# Designing a nanobody against a Corynebacterium DUF3806 domain-containing protein

Target sequence: MLSMDIQQLDAETTAWKDSLLRAAQEAGFHFEPPKLFEDFETMVEQYKQAAASDPDIDVTDIQQMWGIVVGEYLREKMGMEWVVITDDYGTDLAILATAPNGDHVYSCPIIVVGKRFSPDYEPGQLEFFCNQFMVTSLAQLQ

Starting nanobody, numbered sequentially like the target: DVQLVESGGGLVQPGGSLRLSCAASESISNSDIMAWYRQGPGEQRELVAVIYGPFYTKYADSVKGRFTISRDNAKNMVYLLMSNLRPEDTAVYYCNRGEGNPWGQGTQVTVSS

A model of the two together, with the target as the first chain:
Amino acid sequence: MLSMDIQQLDAETTAWKDSLLRAAQEAGFHFEPPKLFEDFETMVEQYKQAAASDPDIDVTDIQQMWGIVVGEYLREKMGMEWVVITDDYGTDLAILATAPNGDHVYSCPIIVVGKRFSPDYEPGQLEFFCNQFMVTSLAQLQ
Amino acid sequence: DVQLVESGGGLVQPGGSLRLSCAASESISNSDIMAWYRQGPGEQRELVAVIYGPFYTKYADSVKGRFTISRDNAKNMVYLLMSNLRPEDTAVYYCNRGEGNPWGQGTQVTVSS
Repeated sequence: MLSMDIQQLDAETTAWKDSLLRAAQEAGFHFEPPKLFEDFETMVEQYKQAAASDPDIDVTDIQQMWGIVVGEYLREKMGMEWVVITDDYGTDLAILATAPNGDHVYSCPIIVVGKRFSPDYEPGQLEFFCNQFMVTSLAQLQ
Repeated sequence: DVQLVESGGGLVQPGGSLRLSCAASESISNSDIMAWYRQGPGEQRELVAVIYGPFYTKYADSVKGRFTISRDNAKNMVYLLMSNLRPEDTAVYYCNRGEGNPWGQGTQVTVSS
């Protein structure tokens, strides 16, 4: 059984996350469906075209920005909080809620988005993940 | 704060092309979201195009297919290639790096017969 440590964001991490949110808002990112997912699909197609010419293309900044945007959407929709989770695999930014029985419901949206940078990405995968996460989380939070 | 200087505007006929340039006073990188905005007479400033990272671009619906944003990080430059210009593209065009960064003076684009 993997151990997990949950910590509130420190001031530096909060400022970083908030600066990305503000930058995304000013740059016209949509935080709500359907535009959120339509724009994501366009971005992944741009990635596929770029990666065909440069397989080692660095997606770090785009992954972080889209992860924060998707994460904020889910956080608002589900009433969750931003936290830092550390486990045996590393330290990641997450959105989390705690059920009445003490169980944690969470997602690491930068990781979730990162998994979509693939030539095998099928349209609608991110939206399906987000919808399934919300359904599953509502069931657990009761 | 980064000083941003826009240039390349001018008077052009409908259907014409212009390339706007944005020179940054310090290094810009793929970590910076860079954008072009415009403000027509009596209008609010509106987002035109965004570039972020090595491949992400986004355009206002009104300019899709006609405008292309690009950048050259080695030269600290951002560009807006405008094609098939229309009278409604007449505006002062601004480059910006996001919240808190001061706006430059912009560059005037006038599309008129």

All structures and effects on binding described here are computed, and none has been tested by experiment.

## 1. Tyr52 to Ser

The binder's Tyr52, in CDR2, lies against the target's Asp61, Ile62 and Met65 and hydrogen-bonds to the Asp61 backbone. How does changing it to Ser alter the interaction?

The predicted interaction is diminished, so the starting design remains the current lead. Serine only grazes Ile62 and Met65, and the binder's Ser31 loses its side-chain hydrogen bond to Asp61. Serine is probably too small to cover this partly hydrophobic stretch of helix.

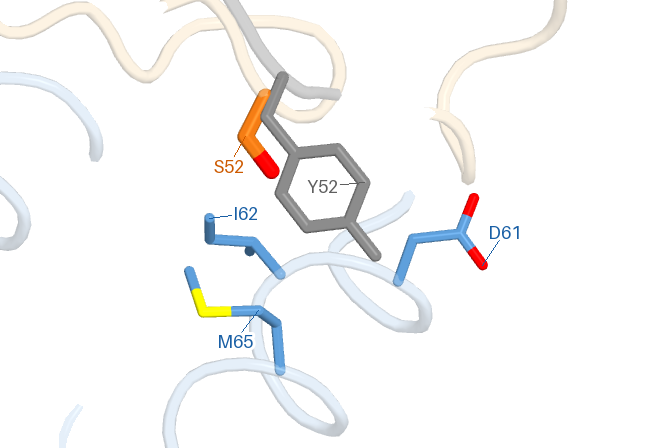
Tyr52 to Ser beside the target's Asp61, Ile62 and Met65, with the old side chain gray, the new one orange and target residues blue. Throughout, dashed lines are the polar contacts of just the one model drawn; the discussion ignores those that don't recur across predictions.

## 2. Tyr52 to Leu

This variant puts Leu in place of the same binder tyrosine, facing the target's Asp61, Ile62 and Met65. Is binding unchanged?

No, predicted binding goes up, and the variant becomes the current lead. Leucine touches all three residues, although the tyrosine's hydrogen bond and that of the binder's Ser31 side chain disappear. A good nonpolar fit seems to matter more here than either bond.

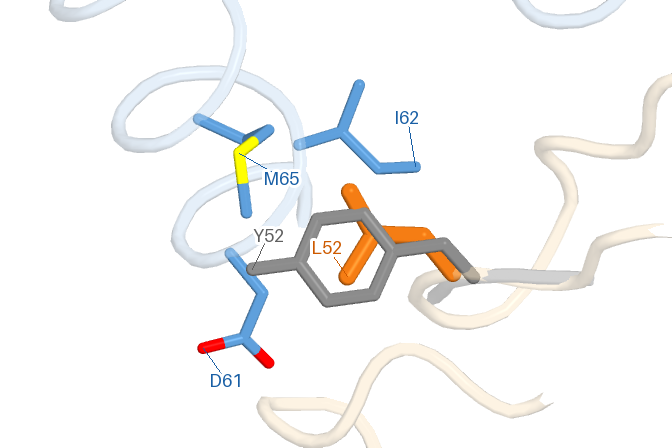
Tyr52 to Leu beside the target's Asp61, Ile62 and Met65.

## 3. Gly100 to Phe

The binder's Gly100, in CDR3, has no consistent contact with the target. With Phe here, does the variant bind more tightly than the current lead?

No, it is predicted to bind about as tightly, and Gly100 stays. The ring reaches the target's Arg22, but leaning on a flexible, charged side chain may offer little.

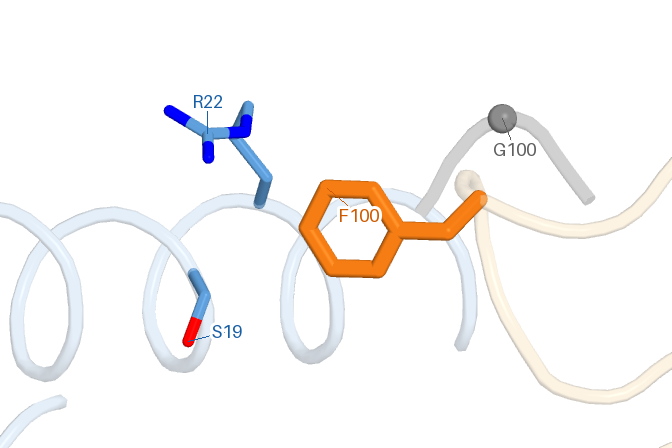
Gly100 to Phe near the target's Ser19 and Arg22.

## 4. Gly98 to Ala

The binder's Gly98, also in CDR3, just brushes the target's Glu26. Does a change to Ala make the binder less effective?

No, it is predicted to be more effective, and Ala98 joins Leu52 in the current lead. The added methyl group meets the target's Ala23. It probably fills a small gap against the helix and may also steady the loop.

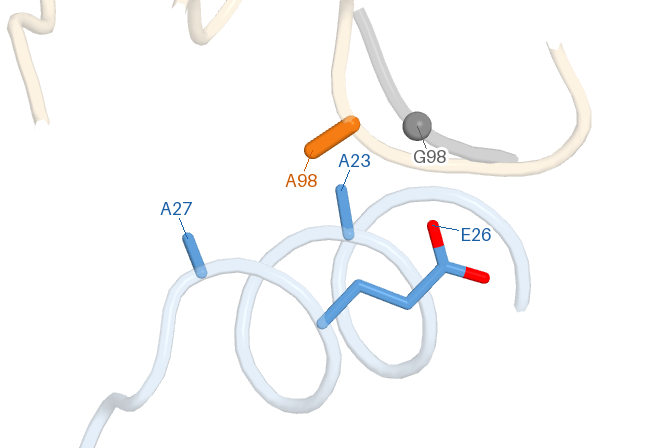
Gly98 to Ala near the target's Ala23, Glu26 and Ala27.

## 5. Glu99 to Tyr

In CDR3, the binder's Glu99 touches the target's Arg22, Ala23 and Glu26. It forms a salt bridge with Arg22 and hydrogen-bonds to Ser19 and, through its own backbone, to Glu26. Does a Tyr variant gain or lose affinity?

Neither: predicted affinity is about the same, and the change is not kept. Tyrosine rests against all four residues without those polar bonds. The glutamate's interactions may be worth little overall, since its charge also sits near the negative Glu26.

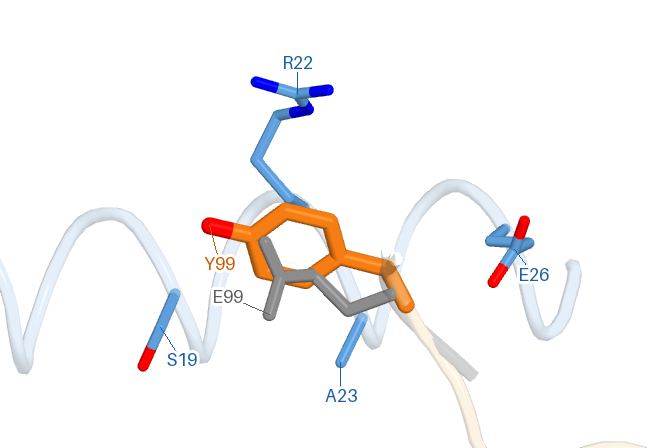
Glu99 to Tyr beside the target's Ser19, Arg22, Ala23 and Glu26.

## 6. Phe55 to Ile

The binder's Phe55, in CDR2, nestles among the target's Met43, Gln46, Tyr47, Ala50, Ile57, Val59 and Ile62. What does changing it to Ile do to the interaction?

The modeled interaction is greatly diminished, and Phe55 stays. Isoleucine retains Tyr47, Ala50, Val59 and Ile62 but misses Met43, Gln46 and Ile57. Greasiness alone appears insufficient for a pocket that a broad ring can span.

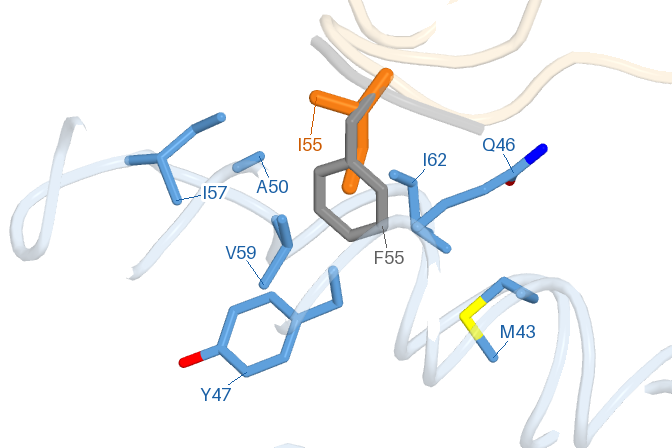
Phe55 to Ile among the target's Met43, Gln46, Tyr47, Ala50, Ile57, Val59 and Ile62.

## 7. Leu52 to Thr

In the current lead, the binder's Leu52 sits against the target's Ile62 and Met65. Does Thr leave binding as it is?

No, predicted binding goes down, so Leu52 is retained. Threonine only skims the target's Phe29 and Ile62. Elsewhere, the binder's Ile33, Phe55 and Lys58 lose contacts with the target's Ala27, Met43 and Gly28, respectively. Like serine, threonine is probably too short and polar for this patch.

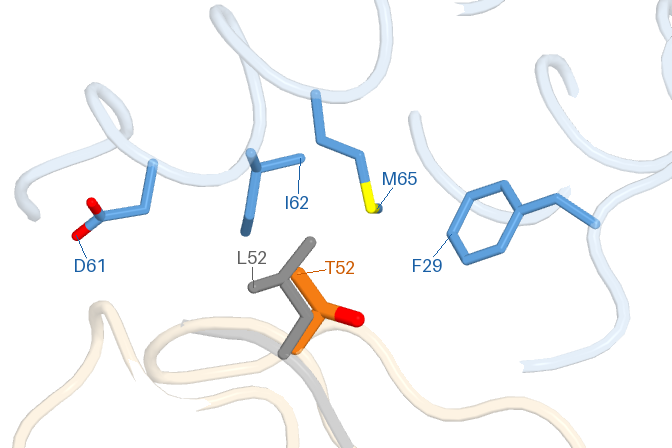
Leu52 to Thr near the target's Phe29, Asp61, Ile62 and Met65.

## 8. Val50 to Asn

The binder's Val50, in CDR2, touches the target's Ala27. Does an Asn variant bind more tightly than the current lead?

No, the prediction is roughly equal, and Val50 stays. Asparagine hydrogen-bonds to the Ala27 backbone, and the binder's Glu99 settles against the target's Ser19. Meanwhile the binder's Leu47, Phe55 and Glu99 part from the target's Ala27, Met43 and Ala23, respectively. The gains and losses plausibly cancel.

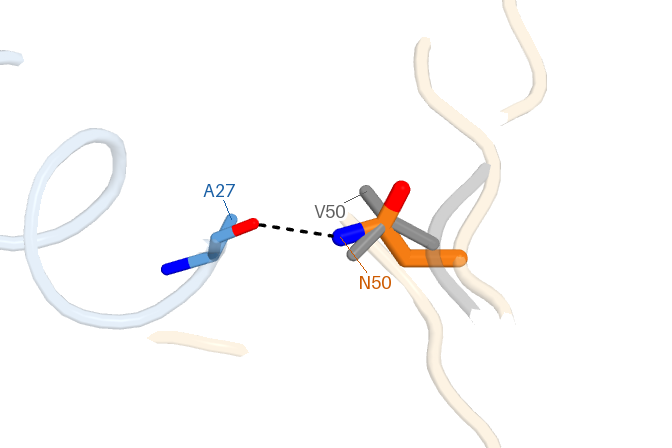
Val50 to Asn beside the target's Ala27.

## 9. Tyr56 to Arg

The binder's Tyr56, in CDR2, is surrounded by the target's Phe29, Met43, Ile62 and Trp66. Does changing it to Arg make the binder less effective?

Yes, far less effective by prediction, and Tyr56 stays. The variant has no reliably modeled binding position, so its contacts cannot be read. A likely cause is the cost of putting a charge into a hydrophobic, aromatic pocket while removing the ring that fills it.

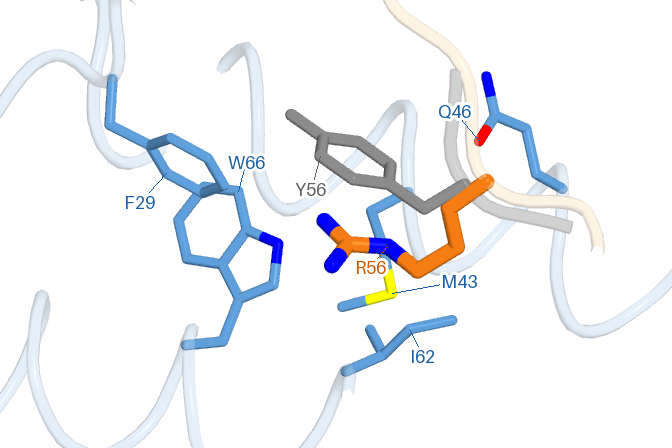
Tyr56 to Arg, overlaid on the earlier design's pose, with the target's Phe29, Met43, Gln46, Ile62 and Trp66.

## 10. Pro54 to Gly

The binder's Pro54, in CDR2, leans on Ile57 in a target loop. Is affinity gained or lost with Gly?

Neither: computed affinity holds about level, and the current lead keeps Pro54. Glycine gives up Ile57 and makes only faint contact with the target's Ile62. Neither the proline's contact nor its rigidity seems essential.

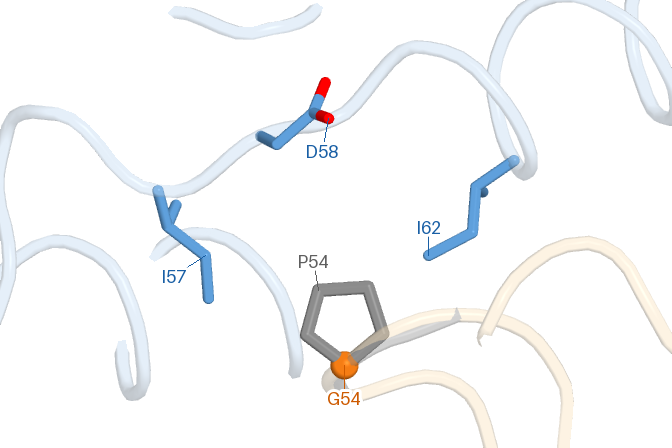
Pro54 to Gly near the target's Ile57, Asp58 and Ile62.

## 11. Ser31 to Asn

The binder's Ser31, in CDR1, hydrogen-bonds through its backbone to the target's Asp61. How does a change to Asn affect the interaction?

The predicted interaction is weakened, and Ser31 stays. The backbone bond survives, and the binder's Leu52 even gains contact with Asp61. The contacts do not explain the decline.

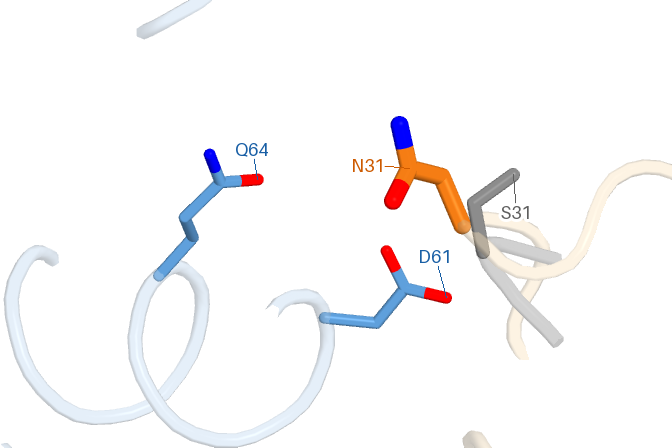
Ser31 to Asn near the target's Asp61 and Gln64.

## 12. Thr57 to Val

The binder's Thr57, in CDR2, hydrogen-bonds to the target's Gln46 through both backbone and side chain. Is binding unchanged with Val?

Yes, predicted binding is essentially unchanged, and the variant is set aside. Valine has a similar shape but no hydroxyl, so only the backbone bond remains. The side-chain bond apparently adds little.

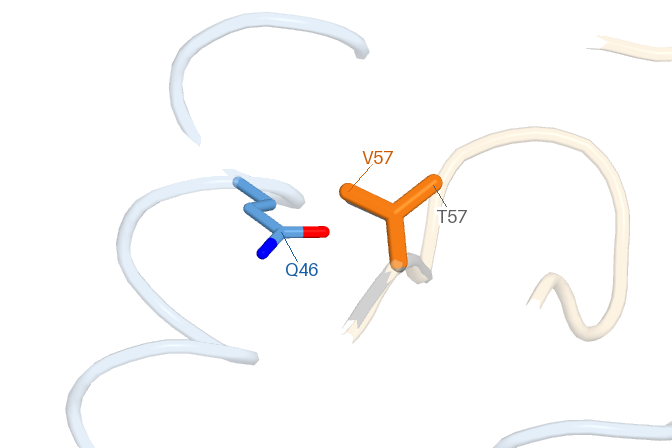
Thr57 to Val beside the target's Gln46.

## 13. Ser31 to Thr

This variant returns to the binder's Ser31, whose backbone bonds to the target's Asp61, and makes it Thr. Does it bind more tightly than the current lead?

No, it is predicted to bind much less tightly, and Ser31 stays. Threonine keeps the backbone bond and also presses against Asp61, while the binder's Glu99 loses packing with the target's Arg22. These shifts hardly account for so large a drop. Since asparagine also fares worse, this position may have little tolerance for anything larger than serine.

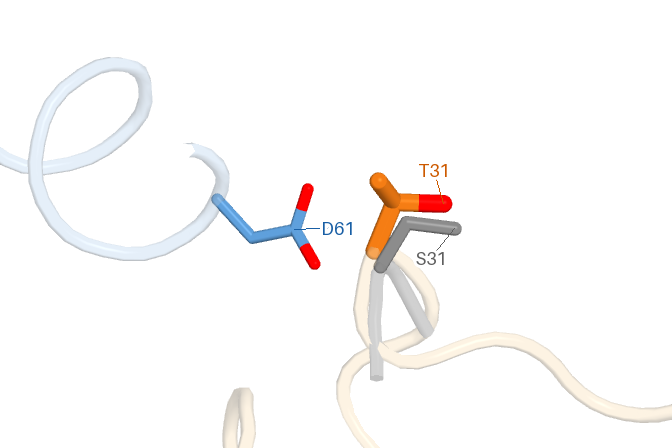
Ser31 to Thr beside the target's Asp61.

## 14. Glu99 to Gly

The binder's Glu99 contacts the target's Ser19, Arg22, Ala23 and Glu26, including the salt bridge to Arg22. Does changing it to Gly make the binder less effective?

No, the model makes it more effective, and this variant becomes the current lead. Only the backbone hydrogen bond to Glu26 remains at this position, while the binder's Gly100 and framework Tyr37 now also hydrogen-bond to that residue. Tyrosine removes the charge too, without benefit, so relief of repulsion is unlikely to be the whole reason. Glycine's small size and flexibility may let the loop settle around Glu26.

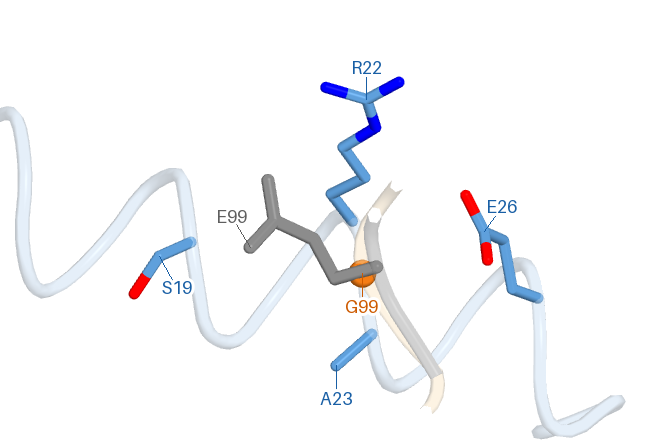
Glu99 to Gly beside the target's Ser19, Arg22, Ala23 and Glu26.

## 15. Phe55 to Asn

The binder's Phe55 still fills the pocket lined by the target's Met43, Gln46, Tyr47, Ala50, Ile57, Val59 and Ile62. Does an Asn variant gain or lose affinity?

It suffers a large loss of predicted affinity, and Phe55 stays. The model cannot place this variant on the target with confidence. Together with the isoleucine result, this suggests that the pocket needs a side chain both large and nonpolar, and asparagine is neither.

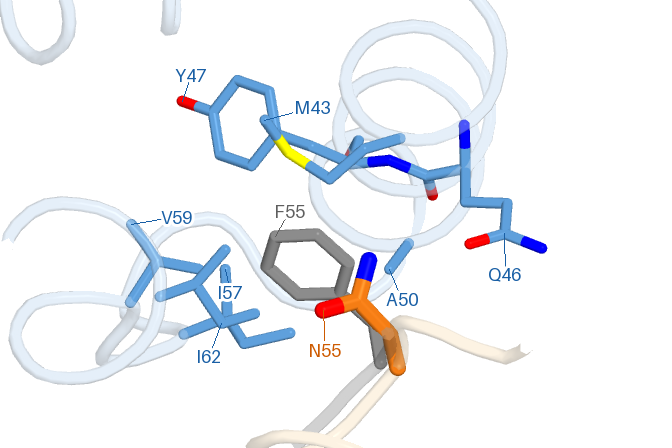
Phe55 to Asn among the target's Met43, Gln46, Tyr47, Ala50, Ile57, Val59 and Ile62.

## What the target asks of a binder

The best design carries Tyr52 to Leu, Gly98 to Ala and Glu99 to Gly. Its interface is modeled with confidence, and it is predicted to bind far better than the starting nanobody.

Final sequence: DVQLVESGGGLVQPGGSLRLSCAASESISNSDIMAWYRQGPGEQRELVAVILGPFYTKYADSVKGRFTISRDNAKNMVYLLMSNLRPEDTAVYYCNRAGGNPWGQGTQVTVSS

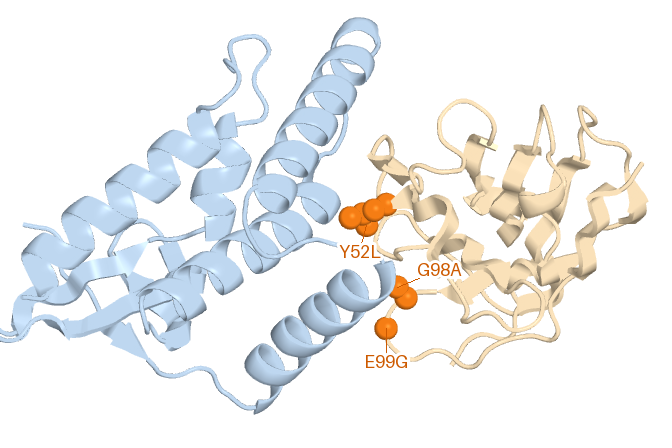
The whole final complex, with the target pale blue, the binder pale orange and the side chains that differ from the start as orange spheres.

The predictions favor a hydrophobic core supplied by CDR2. The binder's aromatic Phe55 and Tyr56 fill neighboring pockets around the target's Met43 and Ile62, while its Leu52 covers the target's Ile62 and Met65. In CDR3 they favor small residues, with Ala98 against the target's Ala23 and Gly99 offering its backbone to the target's Glu26. In CDR1, serine is the best residue tried at binder position 31, opposite the target's Asp61.

Binder positions 50, 54, 57 and 100 look more forgiving, each tolerating the one change tried, and the salt bridge to the target's Arg22 appears dispensable. The predictions argue against losing the ring at binder position 55, placing a positive charge at 56, using short polar residues at 52, or enlarging the side chain at 31.